The starting design was a helical minibinder of 94 residues, modeled against single-stranded DNA-binding protein.

Target sequence: MESKMKTFAEFQILGRIGKVREVGQTTRVSICANYAFKDRNGETKDKPYWNEITIWSDSARKYVRDYAKPGDLVSARGTLKQGSFEKEGEKVYTVDLNCDDFSILASAKTDKSDEETEAAPETEKKTAKRK

Starting binder sequence: GELRERLRRLLEEVAAEHRELREEAERSPELDPEGVARRFRIMRDLAREGDFGQAESAMRGYVLLRERLGDEEAARRARRTLEEFERLYRRLLQ

Backbone model:
Amino acid sequence: MESKMKTFAEFQILGRIGKVREVGQTTRVSICANYAFKDRNGETKDKPYWNEITIWSDSARKYVRDYAKPGDLVSARGTLKQGSFEKEGEKVYTVDLNCDDFSILASAKTDKSDEETEAAPETEKKTAKRK
Amino acid sequence: GELRERLRRLLEEVAAEHRELREEAERSPELDPEGVARRFRIMRDLAREGDFGQAESAMRGYVLLRERLGDEEAARRARRTLEEFERLYRRLLQ
């Protein structure tokens, strides 16, 4: 009987959605986590940490498609892996954030201009209608 | 089944606490109280439809949110409920 230590590499993000985009059979979500820190002068600065996660499962993709909006407060957790590809003969390293758990925790605050934004479906209808 | 019913009851325990979070959101410029309430209703609806994986993810996020808001007592309660939910859900997946 062999005993092996289980290992892992995981990420966790609590932040606000920037963009949601579809890429092949995946959904990509950019999330901003803002960090406060003190610089060398002792002044507090905000530094936005942007990360893009990838959602693979059809049910999670549908959840995001149906409910997620820019600005929503979300939690994301999953596994991370360094990837790479070649560009012009050189390796370019990436970080793949493969999301296993995603949830929307609070909708972005709605202001009164959102009622005027409902006219945007007319623009979407024109775009969908032409092709 | 009986495991699914127990899972739904645990989810309702967390959902019942959403009233406290909604009240805190009324005092927070970063949270919209109705936006909080809407997301808990969606979580319950998903669990009723049998999507316990998404419900587990939502409960995990709720614990994290409570921790970041500094309400350690609420976070501890939610963590205990989440741990039981995770245990039962893993049994369901077997």

The binder leaned on the target with its second and third helices. From helix 2, Arg39 lay against target Ile104 and Leu105, while Ile42 and Leu46 met target Tyr67 and Tyr63. From helix 3, Gln54 hydrogen-bonded to the backbone of target Phe102, Ser57 and Arg60 engaged target Asp101, and Leu64, Leu65 and Arg68 covered a strand surface that included target Leu14 and Leu105. The loop before helix 2 reached target Arg16 and Lys109. All structures and binding effects described here were computed, and none was tested experimentally.

The first mutant had methionine in place of Arg39 in helix 2, and the thing to know is that it greatly strengthened the predicted interaction. Methionine gave up target Ile104 but stayed against target Leu105, and binder Ser28 gained a backbone hydrogen bond to target Lys109. An uncharged, flexible side chain probably suited this greasy patch better than arginine, whose charge is costly to take out of water. This mutant became the working design.

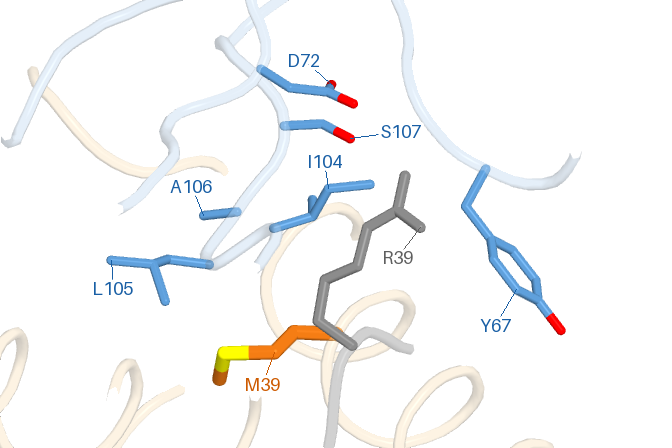
Methionine in place of binder Arg39 near target Ile104 and Leu105, with the old side chain gray, the new one orange and target residues blue. Throughout, dashed lines are the polar contacts of just the one model drawn; the text goes by what most predictions agree on, which may be fewer bonds.

For histidine in place of Arg60 in helix 3, predicted affinity was far lower than the working design's. Arginine had formed a salt bridge with target Asp101, despite sitting near the positive charge of target Arg77. Histidine rested against that target arginine and hydrogen-bonded to it, apparently a poor exchange for the bridge.

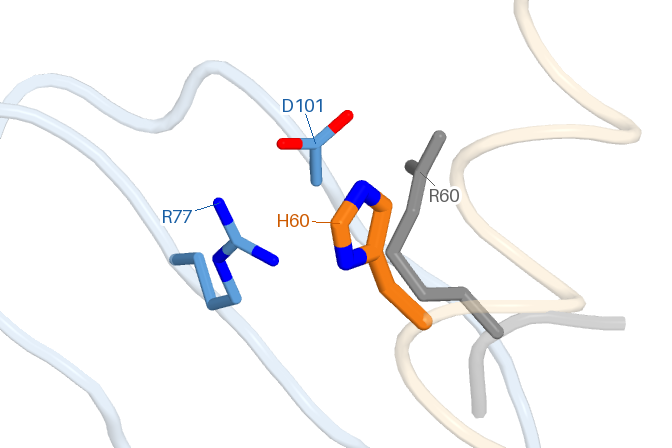
Histidine in place of binder Arg60, beside target Arg77 and Asp101.

With tyrosine in place of Arg60, the target was predicted to be engaged less well than by the working design. Tyrosine lay against target Arg77 and hydrogen-bonded to target Gln12. Binder Ser57 gained contact with target Asp101, while binder Ser28 lost its bond to target Lys109. Again the salt bridge was gone, and the new contacts seemed unable to compensate.

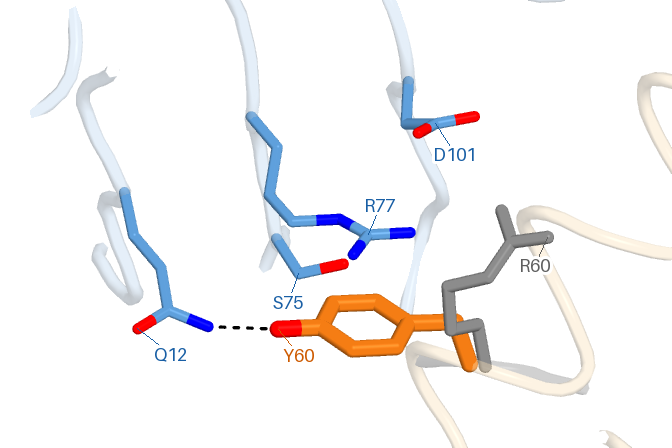
Tyrosine in place of binder Arg60, with target Gln12, Arg77 and Asp101.

The mutant with tyrosine in place of Leu31, in the loop before helix 2, was modeled to bind far less tightly than the working design. The leucine's backbone had hydrogen-bonded to target Lys109, whereas tyrosine found no lasting partner. Binder Ser28 also let go of that lysine, suggesting that the ring had disturbed the loop as a whole.

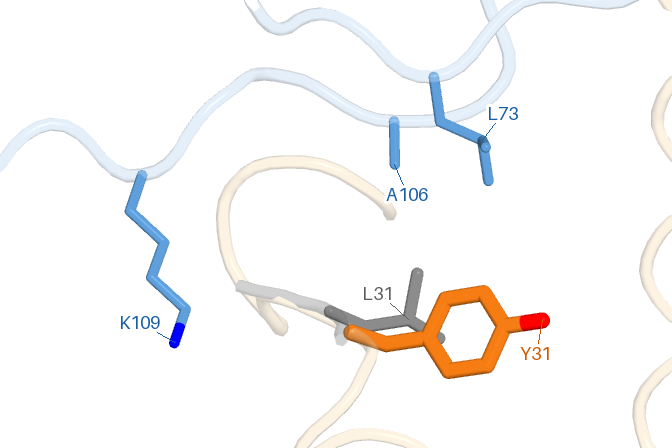
Tyrosine in place of binder Leu31, near target Leu73, Ala106 and Lys109.

Given phenylalanine in place of Leu31, the binder was expected to form a less stable complex. Yet the backbone bond to target Lys109 survived, and the ring added contact with target Leu73. The contacts did not explain the decline, a reminder that extra hydrophobic contact need not improve a design.

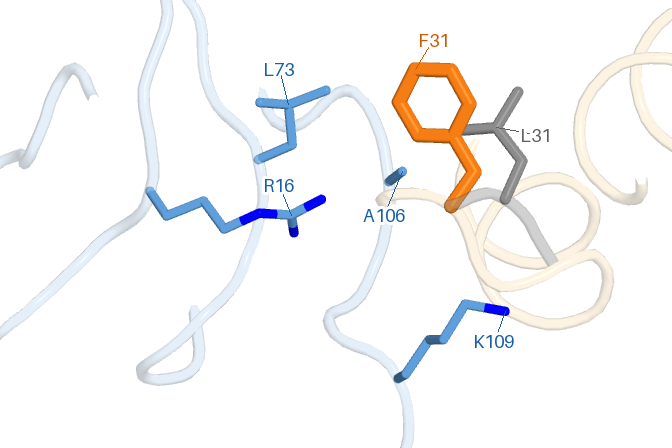
Phenylalanine in place of binder Leu31, near target Leu73 and Lys109.

The next mutant combined isoleucine in place of Leu31 in the loop, arginine in place of Glu49 in helix 2, and lysine in place of Gln54 and phenylalanine in place of Leu64 in helix 3. Together they greatly weakened the predicted interaction. The old residues had spanned the interface, from target Lys109 and Leu14 to target Tyr63 and Phe102. The mutant could not be placed reliably on the target, so its contacts were unknown, and no single replacement could be blamed.

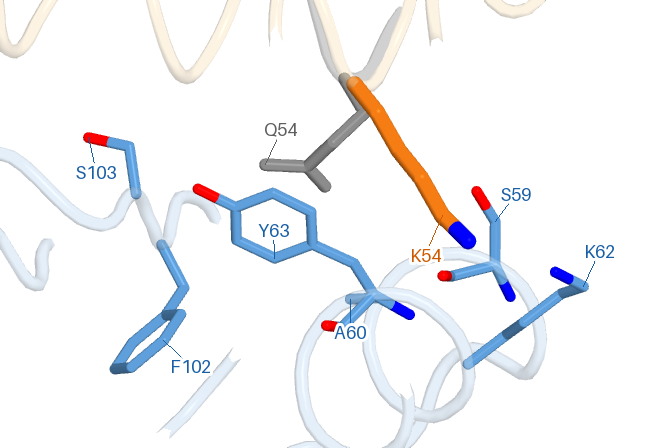
Lysine in place of binder Gln54, with the mutant laid onto the earlier design's pose near target Tyr63 and Phe102.

Arginine in place of Glu56, in helix 3, gave higher predicted affinity than the working design. Glutamate had made no consistent contact, and arginine only grazed target Asp101. However, binder Ser57 and Arg60 now pressed against that aspartate, and binder Ile42 reached target Tyr63. Exchanging a negative charge for a positive one near an acidic residue plausibly helped the surfaces settle together. The replacement joined Met39 in the working design.

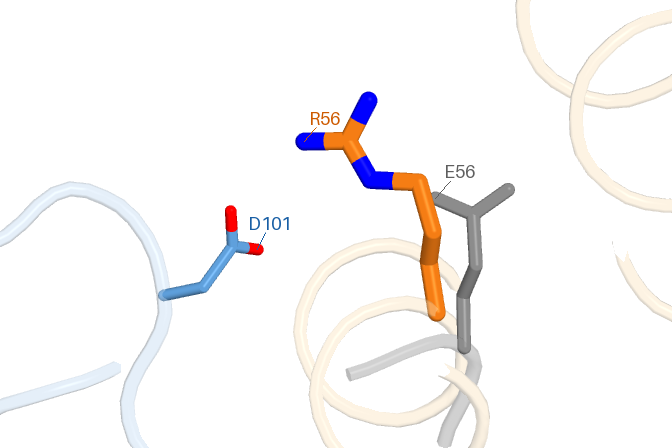
Arginine in place of binder Glu56, near target Asp101.

With phenylalanine in place of Leu31, now on this updated background, modeled engagement of the target was worse than for the working design. The ring again met target Leu73, but this time the backbone bond to target Lys109 disappeared. Since phenylalanine had fared poorly with or without that bond, an awkward fit of aromatic rings in this loop seemed the likelier cause.

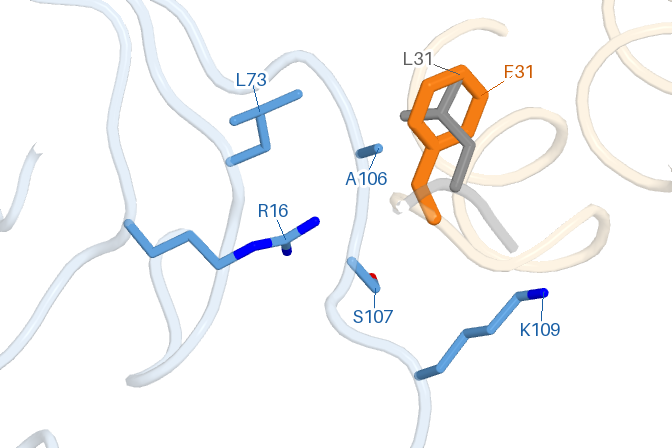
Phenylalanine in place of binder Leu31, with target Leu73, Ser107 and Lys109.

The mutant carrying tyrosine in place of Leu92, in helix 4, was predicted to bind about as tightly as the working design. Neither side chain kept in touch with the target, so the added ring and hydroxyl had no obvious partner there. Leucine stayed.

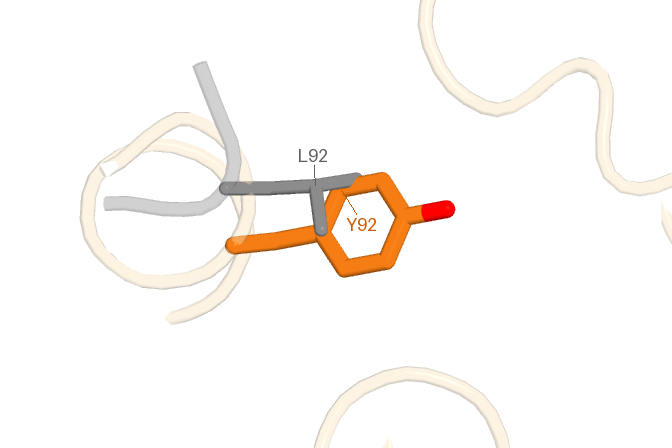
Tyrosine in place of binder Leu92, with no target residue close enough to draw.

When the binder acquired serine in place of Gly1, at its amino terminus, the computed complex was about as stable as before. Both residues lay away from the target. Binder Leu64 picked up contact with target Gln12 without evident benefit, and the replacement was not kept.

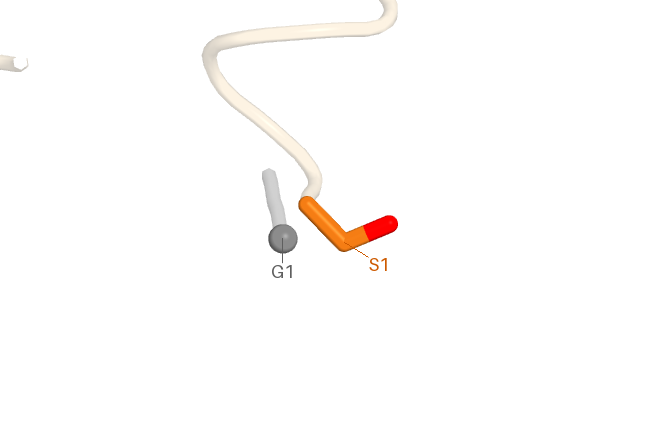
Serine in place of binder Gly1, with no target residue nearby.

Another mutant carried valine in place of both Pro29 and Glu30 in the loop, with isoleucine in place of Leu65 and tyrosine in place of Arg68 in helix 3. Its predicted interaction with the target was much weaker. Binder position 29 still skimmed target Lys109, while position 30 traded a backbone bond to target Arg16 for one to the backbone of that lysine. Isoleucine kept target Leu105 and added target Ala106, but tyrosine lost the arginine's hold on target Leu14, and binder Ser57 eased away from target Asp101. Uncovering target Leu14 may have mattered, though the replacements were not tested separately.

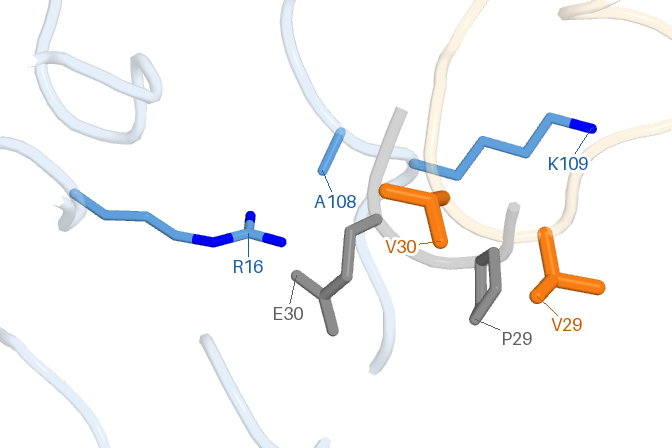
Valines in place of binder Pro29 and Glu30, near target Arg16, Ala108 and Lys109.

For tyrosine in place of Leu64, in helix 3, computed affinity fell below that of the working design. Leucine had nestled against target Leu14, whereas tyrosine lay against target Gln12. The larger, more polar side chain probably sacrificed a well-matched hydrophobic pairing.

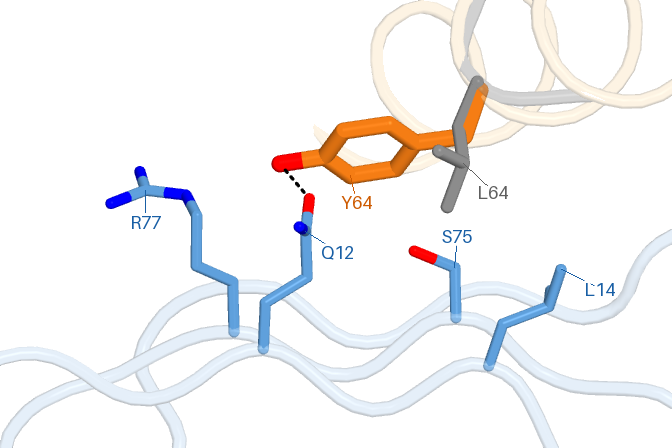
Tyrosine in place of binder Leu64, beside target Gln12 and Leu14.

With alanine in place of Leu88, in helix 4, the target was predicted to be engaged about as well as by the working design. Neither residue formed part of the interface, which probably explained why trimming the side chain mattered so little. The replacement was not carried forward.

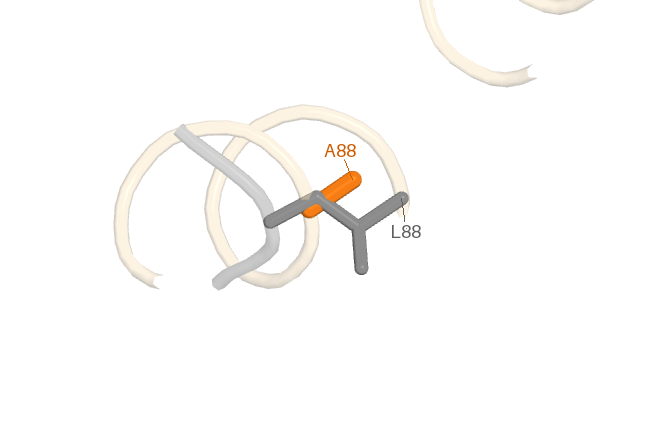
Alanine in place of binder Leu88, with no target residue in drawing range.

The complex with isoleucine in place of Leu11, in helix 1, was modeled to hold together about as tightly as that of the working design. One hydrophobic side chain replaced another of equal size, and neither reached the target. Leucine was retained.

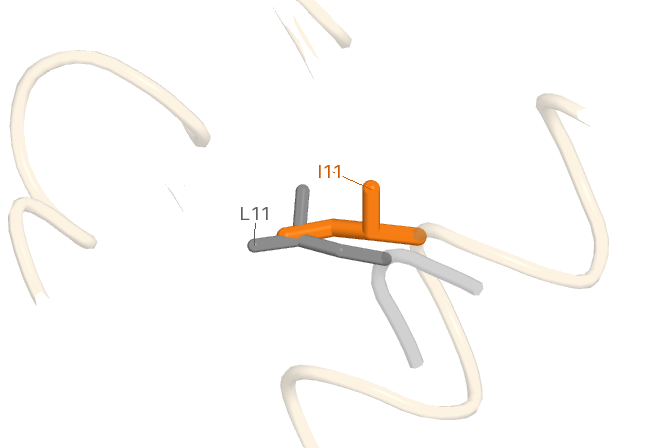
Isoleucine in place of binder Leu11, with no target residue close by.

Once the binder had lysine in place of Gln54 in helix 3, this time alone, the complex was expected to be far less stable. Like glutamine, lysine lay against target Tyr63 and hydrogen-bonded to the backbone of target Phe102. The losses appeared among its neighbors: binder Leu46 left target Tyr63, and binder Asp51 lost a hydrogen bond to target Ser59. The longer, charged side chain may have kept its own contacts only by displacing those around it.

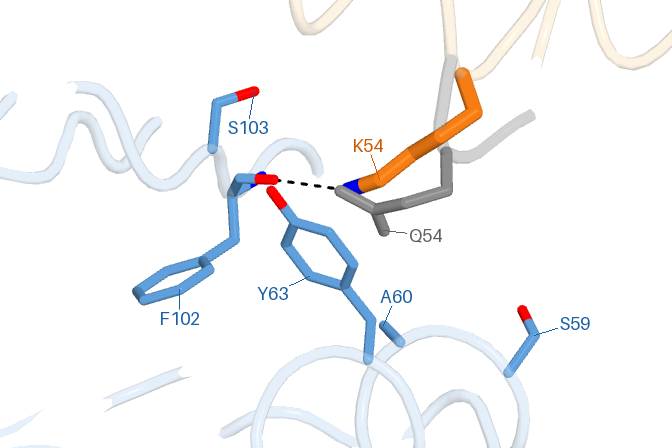
Lysine in place of binder Gln54, with target Ser59, Tyr63 and Phe102.

Alanine in place of Arg60, in helix 3, gave lower predicted affinity than the working design. The short side chain lost touch with the target, removing both the unfavorable closeness to target Arg77 and the salt bridge and packing with target Asp101. As with histidine and tyrosine, losing the bridge seemed to outweigh any relief from repulsion, although that did not explain why histidine had fared especially badly.

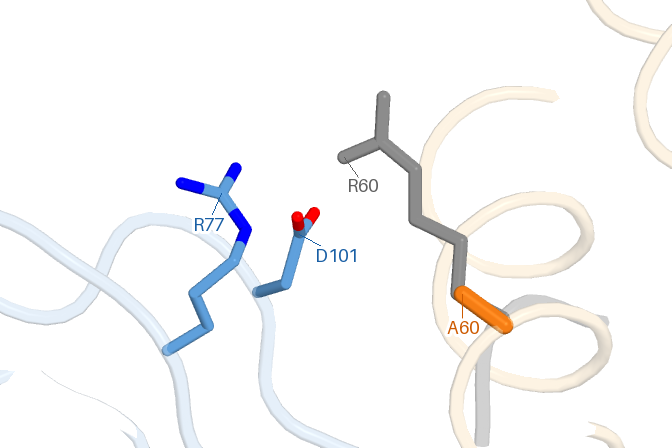
Alanine in place of binder Arg60, near target Arg77 and Asp101.

With isoleucine in place of Ala15 and glutamate in place of His18 in helix 1, plus valine in place of Pro29 and serine in place of Asp32 in the loop, the target was predicted to be engaged better than by the working design. Aspartate had simply rested against target Lys109. Serine kept that contact, added target Ala108, and hydrogen-bonded to the backbone of target Ser107 through both its own backbone and its hydroxyl.

Valine brushed target Ala108 where proline had brushed target Lys109, and the helix 1 positions stayed out of the interface. Binder Met39 also gained target Ala106, and binder Arg60 no longer sat close to target Arg77. The small serine may have let the loop pair with the target's backbone, but no mutant isolated its effect. All four replacements entered the working design.

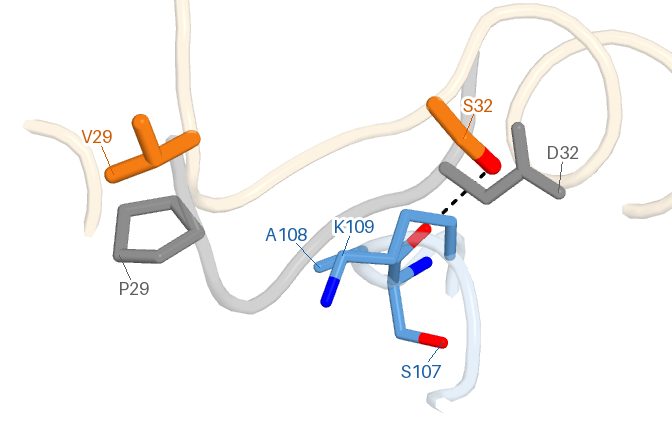
Serine in place of binder Asp32 and valine in place of binder Pro29, alongside target Ser107, Ala108 and Lys109.

The mutant with methionine in place of Glu49, in helix 2, was computed to bind about as tightly as the working design. Both side chains made only glancing contact with target Tyr67, so a more hydrophobic residue presumably had little to gain. Glutamate stayed.

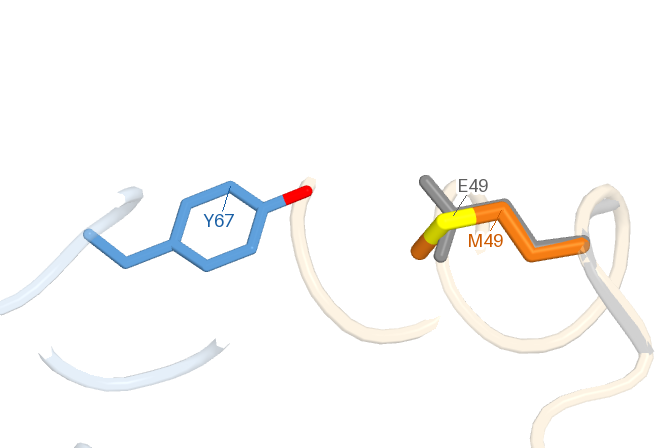
Methionine in place of binder Glu49, near target Tyr67.

The best design overall therefore carried Ile15, Glu18, Val29, Ser32, Met39 and Arg56. It was predicted to bind far better than the starting design, and its interface was modeled with confidence.

Final binder sequence: GELRERLRRLLEEVIAEERELREEAERSVELSPEGVARMFRIMRDLAREGDFGQARSAMRGYVLLRERLGDEEAARRARRTLEEFERLYRRLLQ

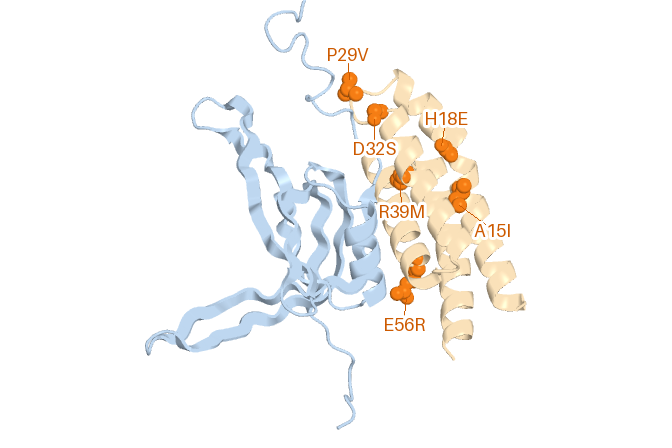
The whole final complex, with the target pale blue, the binder pale orange and the side chains that differ from the start as orange spheres.

Taken together, the predictions favored a binder that met the target's hydrophobic patches with nonpolar side chains: Met39 against target Leu105 and Ala106, Ile42 and Leu46 around target Tyr63, and Leu64, flanked by Arg68, against target Leu14. They favored a neutral glutamine at binder position 54, bonded to the backbone of target Phe102, and positive charge near target Asp101, where binder Arg60 supplied the salt bridge, Ser57 a hydrogen bond and Arg56 a nearby charge. The final model also paired binder Arg38 with target Asp72, binder Asp45 with target Tyr67 and binder Asp51 with target Ser59, though these positions were never varied. In the binder's loop, the favored arrangement kept Leu31 and, as part of a group of replacements, set a small hydrogen-bonding serine at position 32 along target Ser107 to Lys109.

The predictions argued against aromatic rings at binder positions 31 and 64, lysine at position 54, and giving up the salt bridge at position 60, even in exchange for new contacts. Single replacements far from the target made little predicted difference.